Nanobody variants against the MazG catalytic core

A phenylalanine sits on a helix of the target, the putative catalytic core domain of a MazG NTP pyrophosphohydrolase, with a tyrosine one turn away, charged residues around it and a loop nearby. All structures and outcomes here are computed, so each verdict is a computational prediction rather than a measured affinity.

Target sequence: MENAEKMINDLRDLCYNEAFKKGWHTDHSGNLLDKNKGEMISLIHSEVSEALEGERKGLMDSHLPHRPMPEVEMADAIIRIMDYCGRWNYDIGGAIIEKLAYNAQRLDHTLEERMKQGGKKF

Starting nanobody: QVQLQESGGGLVQAGGSLRLSCAASGTIDSIFYMGWYRQAPGKEREFVATIYDDGTIKYADSVKGRFTISRDNAKNTVYLQMNSLKPEDTAVYYCAVRLSRNREGPYWGQGTQVTVSS

The predicted pose of the binder on its target:
Amino acid sequence: MENAEKMINDLRDLCYNEAFKKGWHTDHSGNLLDKNKGEMISLIHSEVSEALEGERKGLMDSHLPHRPMPEVEMADAIIRIMDYCGRWNYDIGGAIIEKLAYNAQRLDHTLEERMKQGGKKF
Amino acid sequence: QVQLQESGGGLVQAGGSLRLSCAASGTIDSIFYMGWYRQAPGKEREFVATIYDDGTIKYADSVKGRFTISRDNAKNTVYLQMNSLKPEDTAVYYCAVRLSRNREGPYWGQGTQVTVSS
């Protein structure tokens, strides 16, 4: 789990730095652009919507034709999410690991409560 | 905290050469890019050249073929070899460093004056 947290944050930094290198985050003077968060989030949504289209139509990706379109569009969505988290300094690796641990505890507690209820019925 | 030490500026005649250096020190995990920007009096700061951690190099069109950027990773130092200098290259040259973590940078040096006389 600790390795996964670091790997996720390393991917965040990779995606952000690649976008930065392409000039997507700075003006001509080298100053960081104040990009619109809603617009960035909307572009993430658009990639997920393309993945849905790919599933509905059984399409392969037009640029990576050896991969299914949904696979590539989900990867595009993740790249945009990681770029967003890099730009706004979010600890997405930590958040994912913490949420998975929380969800695992809730599932175990729910199953334990159901087993108590089910055991009493027998 | 990153500190930048620039050197190598000065007065030179048109057609001459200068070599700028910028050493980065302090709390440095890894450097994503090192580069140079310049600002002439009354103008906005403009891009000159960058060198990235993967070896990618970018130049402004106005300096291509005349300027060469290089870096010594062991010393966290970037160099700008400026050949065939023109009066329009006269500016304060700023070193810029961005760490691989996006929380920090770019860091800017204090600048070094380059003056090219005709």

Numbering is sequential along each chain, without antibody conventions. Changes are always in the nanobody, and each variant is compared with the template, the best design so far. The starting design has no reliable pose on the target.

1. With p.Thr56Tyr in CDR2, the calculation is essentially indifferent. A small polar side chain becomes a large aromatic one, but neither design docks convincingly, so the template stays.

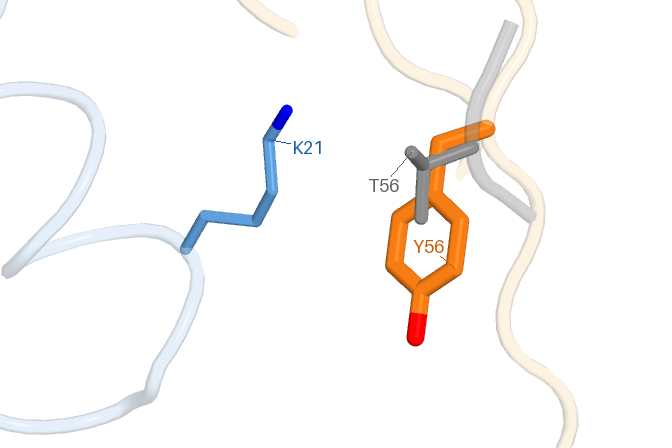
The p.Thr56Tyr change with target Lys21; in close-ups the old side chain is gray, the new one orange and target residues blue. The close-ups each come from a single predicted structure, whose polar contacts are dashed; a bond that most other predictions lack is treated as absent in the text.

2. The CDR2 pair p.Tyr52His/p.Asp54Glu is disfavored by the calculation. It shrinks a ring and lengthens an acid, and with no dependable pose before or after, contacts cannot explain the decline.

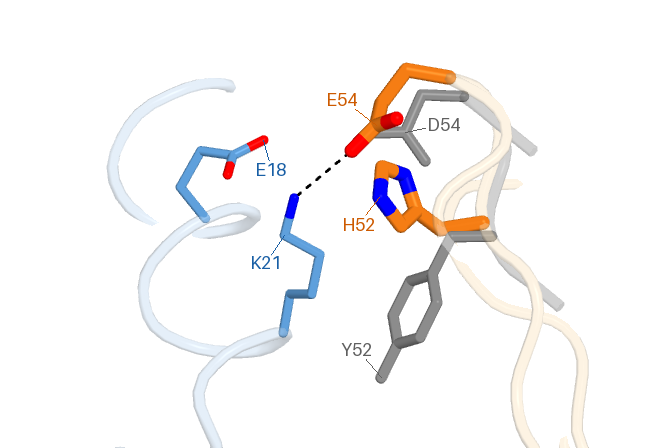
The p.Tyr52His/p.Asp54Glu changes with target Glu18 and Lys21.

3. In CDR1, p.Tyr33Asn makes no real difference. Trading the aromatic ring for a small amide leaves the nanobody's placement just as uncertain.

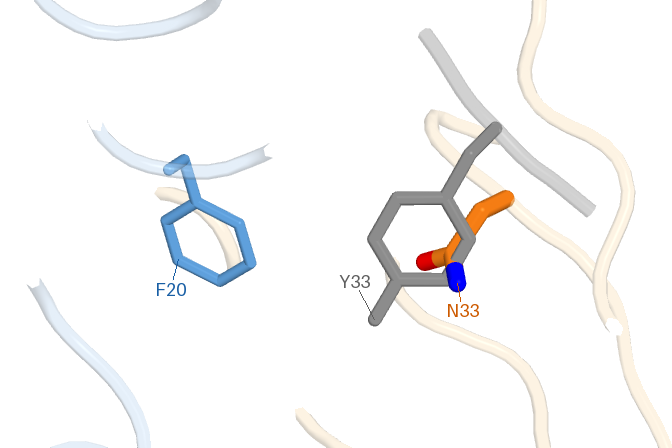
The p.Tyr33Asn change with target Phe20.

4. The modelled interface deteriorates with p.Tyr52Val/p.Lys58Gly. CDR2 gives up a ring and a positive charge, but there is still no trustworthy pose from which to judge either loss.

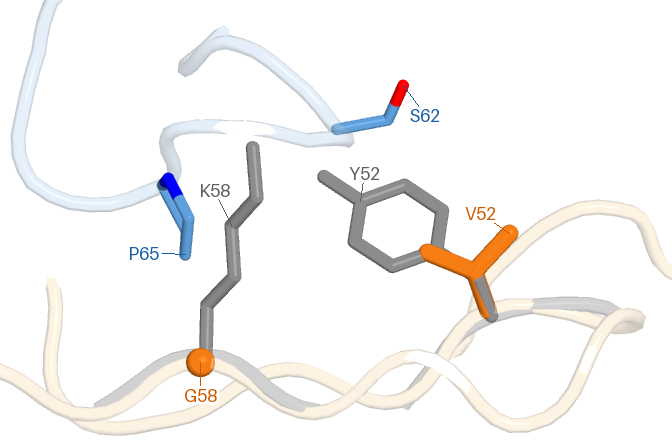
The p.Tyr52Val/p.Lys58Gly changes with target Ser62 and Pro65, the old binder laid onto the new pose.

5. Spanning CDR1 and CDR3, p.Phe32Asn/p.Arg98His/p.Pro106Arg is disfavored. All three new side chains are polar and docking remains unresolved, so no single change can be blamed. The starting design is still the template.

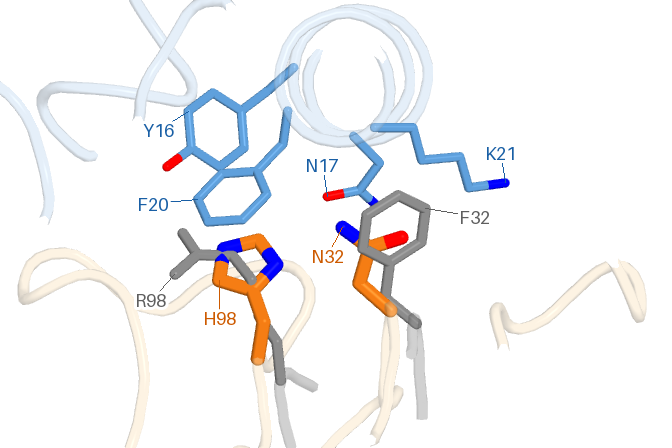
The p.Phe32Asn/p.Arg98His changes with target Tyr16, Asn17, Phe20 and Lys21.

6. In CDR3, p.Arg98Phe is favored by the calculation. A credible pose appears, with the new ring resting against target Phe20. An uncharged aromatic side chain probably covers this hydrophobic surface better than a flexible, charged arginine. This variant becomes the template.

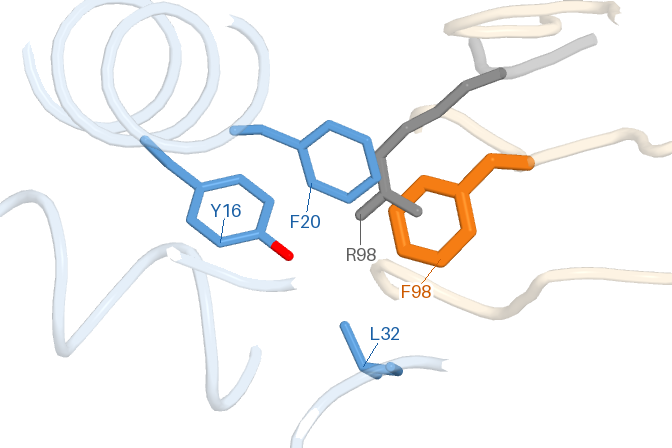
The p.Arg98Phe change with target Tyr16, Phe20 and Leu32.

7. The CDR3 change p.Arg103Ala leaves the modelled interface about level. The arginine forms a salt bridge with target Asp13 and lies against Tyr16, while alanine retains only the Tyr16 contact. The salt bridge seems to add little in this template, which is kept.

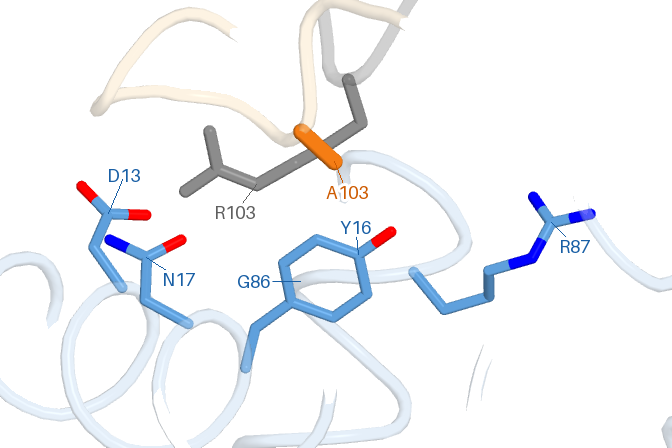
The p.Arg103Ala change with target Asp13, Tyr16 and Asn17.

8. With p.Arg103Ala/p.Pro106Phe, both in CDR3, the modelled interface deteriorates. The template's Arg103 pairs with target Asp13, and its Pro106 grazes the target loop at Gly30, Asn31 and Leu32. The variant has no reliable pose. Alanine alone is tolerated, so the difficulty may lie with Phe106 in this setting or with the combination.

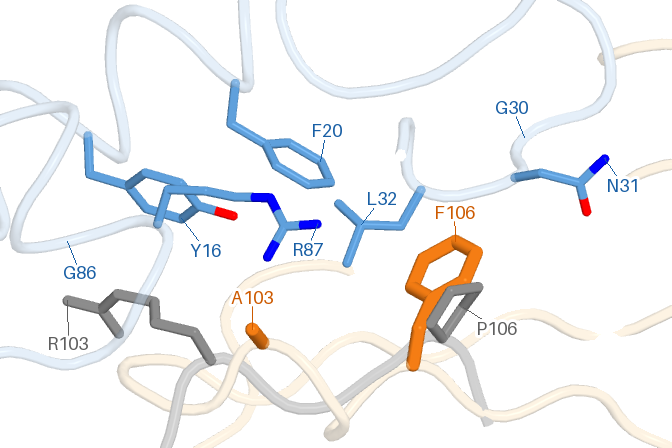
The p.Arg103Ala/p.Pro106Phe changes with target Tyr16, Phe20, Gly30 and Leu32.

9. The calculation rates p.Thr56Asp/p.Arg103Ala about equal to the template. In CDR2, Thr56 only brushes target Lys21, whereas aspartate forms a salt bridge with it. In CDR3, position 103 loses target Asp13 and Tyr16 and leans on Arg87 instead. The result resembles p.Arg103Ala alone, so the new charge pair brings no evident benefit.

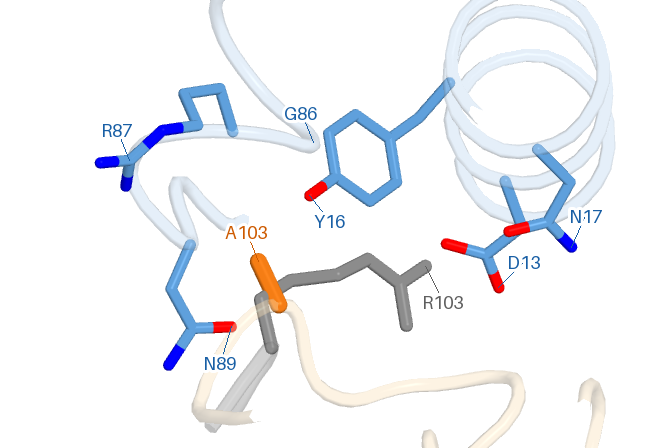
The p.Arg103Ala change with target Asp13, Tyr16 and Arg87.

10. Across CDR2 and CDR3, p.Tyr52Trp/p.Phe98Val is strongly disfavored. The template's Tyr52 lies against target Phe20 and Lys21, and its Phe98 also meets Phe20. The variant no longer docks with confidence. Valine may be too short to replace the ring, or tryptophan too bulky for its place, and this pair cannot separate the two.

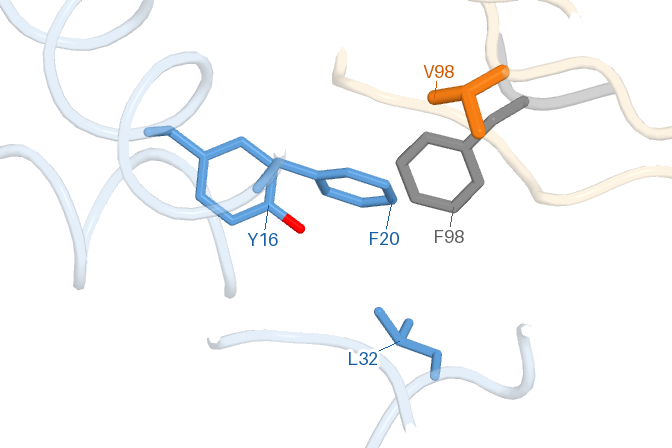
The p.Phe98Val change with target Tyr16, Phe20 and Leu32.

11. The modelled interface improves with p.Tyr33Met/p.Pro106Phe. In CDR1, Tyr33 touches target Phe20, but methionine finds no steady partner. In CDR3, the proline's glancing loop contact gives way to a ring lying against target Phe20, Thr26 and Gly30. Framework Phe47 also gains a backbone-to-backbone hydrogen bond with target His28. Phe106 fares differently than in variant 8, perhaps because Arg103 is present or because Met33 makes room around target Phe20. Both changes enter the template.

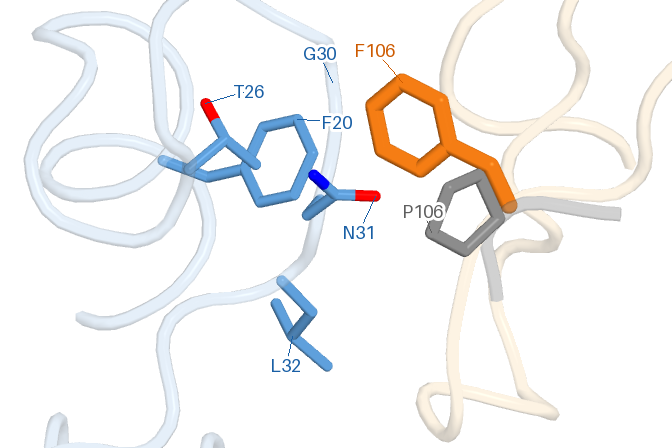
The p.Pro106Phe change with target Phe20, Thr26 and Gly30.

12. With p.Asp54Trp/p.Lys58Asp/p.Phe98Tyr, the calculation shows no clear preference. The pose is different, however. In CDR2, Asp54 pairs with target Lys21 while sitting near the like-charged Glu18, and its tryptophan replacement meets Leu14. Position 58 trades a hydrogen bond to the Lys21 backbone for a salt bridge with that lysine, and inherits the awkward closeness to Glu18. In CDR3, the ring at 98 leaves target Phe20 for Asp13, Tyr16 and Asn17, hydrogen bonding to Asp13. The gains and losses appear to cancel, and the template stays.

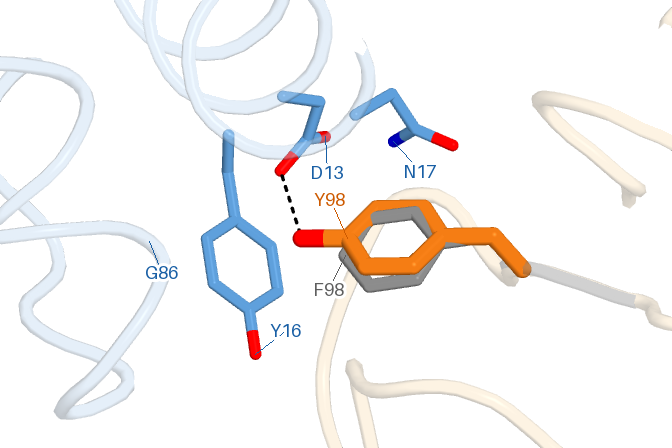
The p.Phe98Tyr change with target Asp13, Tyr16 and Asn17, the old binder laid onto the new pose.

13. In CDR3, p.Arg103Asn is roughly neutral. The arginine bridges to target Asp13 and rests on Tyr16, but also approaches the positive Arg12. Asparagine merely skims target Leu32 and Arg87. Relief from repulsion may offset the lost contacts.

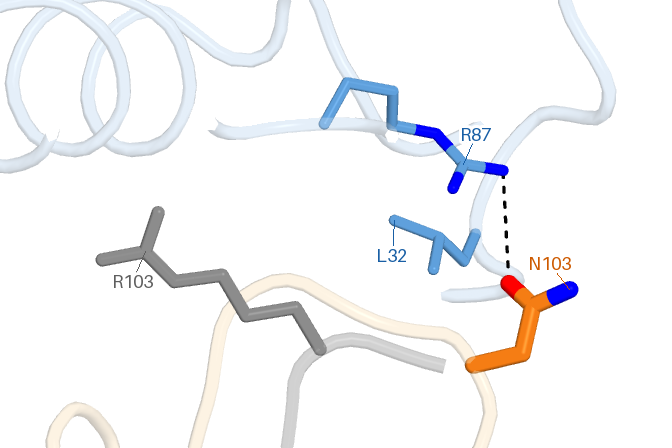
The p.Arg103Asn change with target Leu32 and Arg87, the old binder laid onto the new pose.

14. The modelled interface deteriorates sharply with p.Asp54His/p.Glu104Trp. In the template, Asp54 of CDR2 pairs with target Lys21 despite nearby Glu18, and Glu104 of CDR3 lightly touches Leu32. Replacing both acids with rings leaves no credible pose. Lost charge pairing or added bulk could be responsible, though variant 12 tolerates losing Asp54 when another aspartate takes over Lys21.

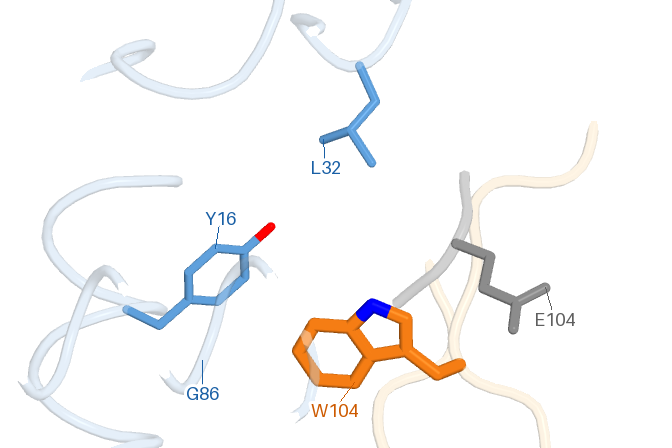
The p.Glu104Trp change with target Tyr16, Leu32 and Gly86, the variant laid onto the earlier design's pose.

15. The calculation strongly favors p.Tyr52Gly/p.Glu104Asp/p.Gly105Ser. In CDR2, glycine gives up the tyrosine's contacts with target Phe20 and Lys21, and the nanobody's Met33 now lies against both. In CDR3, positions 104 and 105 go from brushing target Leu32 to sitting firmly on it, and the Asp104 backbone hydrogen bonds to Tyr16. Nanobody Phe98 gains target Asn17, while Phe32 leaves Phe20. The like-charge approaches of Asp54 to target Glu18 and of Arg103 to target Arg12 disappear. Removing the ring may let the loops settle more snugly, but the three changes share the credit, and all pass into the template.

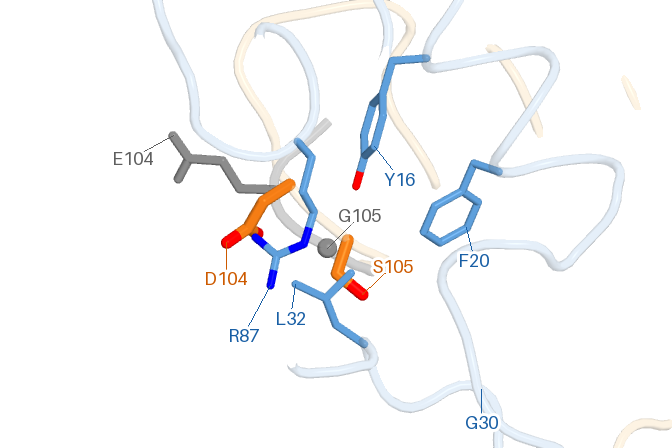
The p.Glu104Asp/p.Gly105Ser changes with target Tyr16, Phe20 and Leu32, the old binder laid onto the new pose.

16. The combination p.Gly52Tyr/p.Thr56Asp/p.Arg103Ala is heavily disfavored. Two CDR2 positions without steady contacts acquire them: Tyr52 meets target Phe20 and Lys21, and Asp56 forms a salt bridge with Lys21. In CDR3, Arg103 loses its hold on target Asp13, Tyr16 and Asn17, with alanine only grazing Leu32. The pose shifts, so that Met33 and Lys58 lose target Lys21 and Phe98 loses Asn17. Phe32 regains target Phe20, and Arg101 reaches Tyr16 but nears the like-charged Arg12. The new contacts apparently do not repay the disruption.

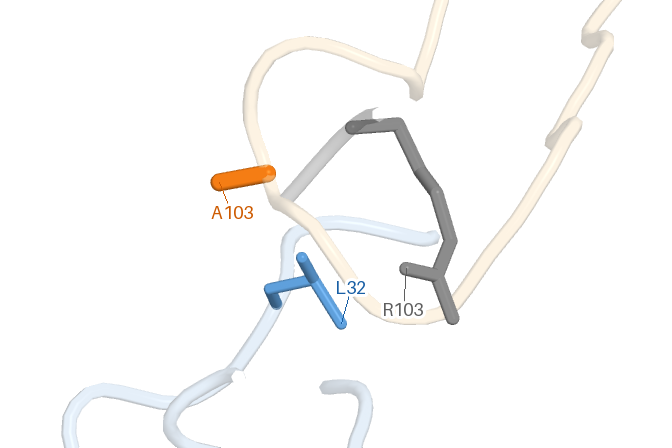
The p.Arg103Ala change with target Leu32, the old binder laid onto the new pose.

17. On its own, p.Arg103Ala makes the modelled interface deteriorate steeply. This CDR3 arginine forms a salt bridge with target Asp13, lies along Tyr16 and hydrogen bonds to Asn17, and without it no reliable pose remains. The same change is neutral in variant 7. The side chain seems to matter only once the surrounding loops place it well, with the Asn17 bond made and target Arg12 at a distance.

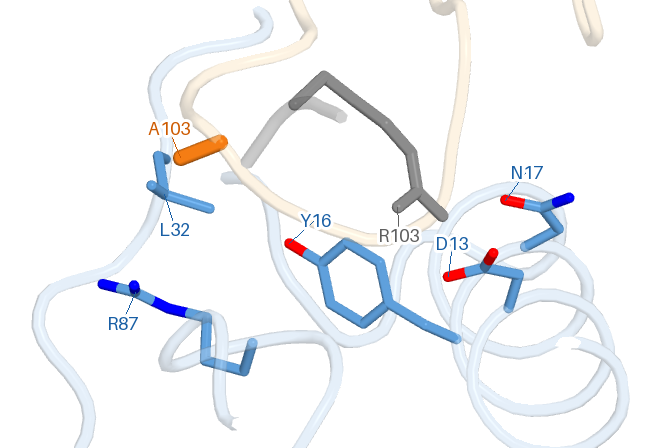
The p.Arg103Ala change with target Asp13, Tyr16 and Asn17, the variant laid onto the earlier design's pose.

18. The CDR3 reversion p.Ser105Gly is disfavored by the calculation. Serine sits against target Leu32, whereas glycine only skims Leu32 and Phe20. Nanobody Arg103 loses target Tyr16 and picks up Asn89, and Arg101 loses its salt bridge with Asp10, along with an unfavorable approach to Lys6. Serine probably both fills space and restrains the loop, so the template keeps it.

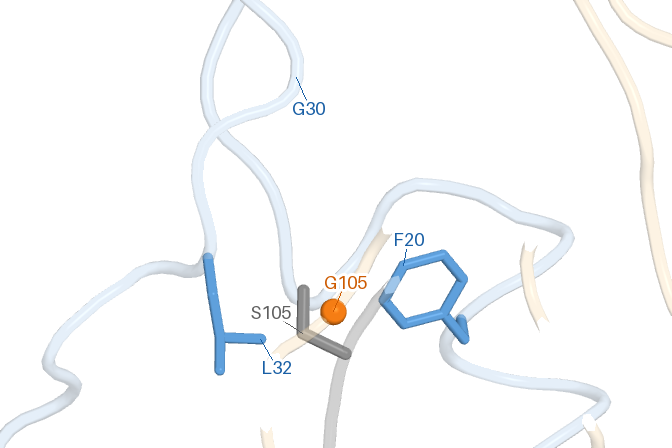
The p.Ser105Gly change with target Phe20, Gly30 and Leu32.

The best design overall is variant 15, which carries p.Tyr33Met/p.Tyr52Gly/p.Arg98Phe/p.Glu104Asp/p.Gly105Ser/p.Pro106Phe. The calculation favors it far above the start, although confidence in its predicted interface is only moderate.

Final nanobody: QVQLQESGGGLVQAGGSLRLSCAASGTIDSIFMMGWYRQAPGKEREFVATIGDDGTIKYADSVKGRFTISRDNAKNTVYLQMNSLKPEDTAVYYCAVFLSRNRDSFYWGQGTQVTVSS

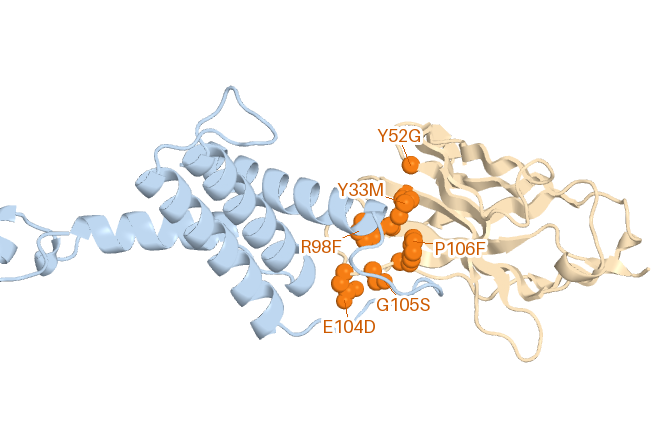
The whole final complex, with the target pale blue, the binder pale orange and side chains that differ from the start as orange spheres.

The predictions favor a binder that surrounds target Phe20 with nonpolar side chains, here aromatic rings at 98 and 106 and methionine at 33, alongside glycine at 52. They favor positive charge toward target Asp10 and Asp13, supplied by Arg101 and Arg103, with Arg103 also reaching Tyr16 and Asn17. Target Leu32 is met by compact side chains, Asp104 and Ser105. Target Lys21 takes a salt bridge from Asp54 and a hydrogen bond to its backbone from Lys58. Framework Tyr37, Glu44, Arg45 and Trp108 hold the target loop from His28 to Asn31, although no variant tests them.

In this final arrangement, the predictions argue against truncating Arg103 or returning position 105 to glycine. More tentatively, because the evidence comes from combined changes, they discourage bulky rings at 52 or 104, a small side chain at 98, and like charges near target Arg12 or Glu18. An extra acid at 56 shows no benefit, even when it forms a modelled salt bridge with target Lys21.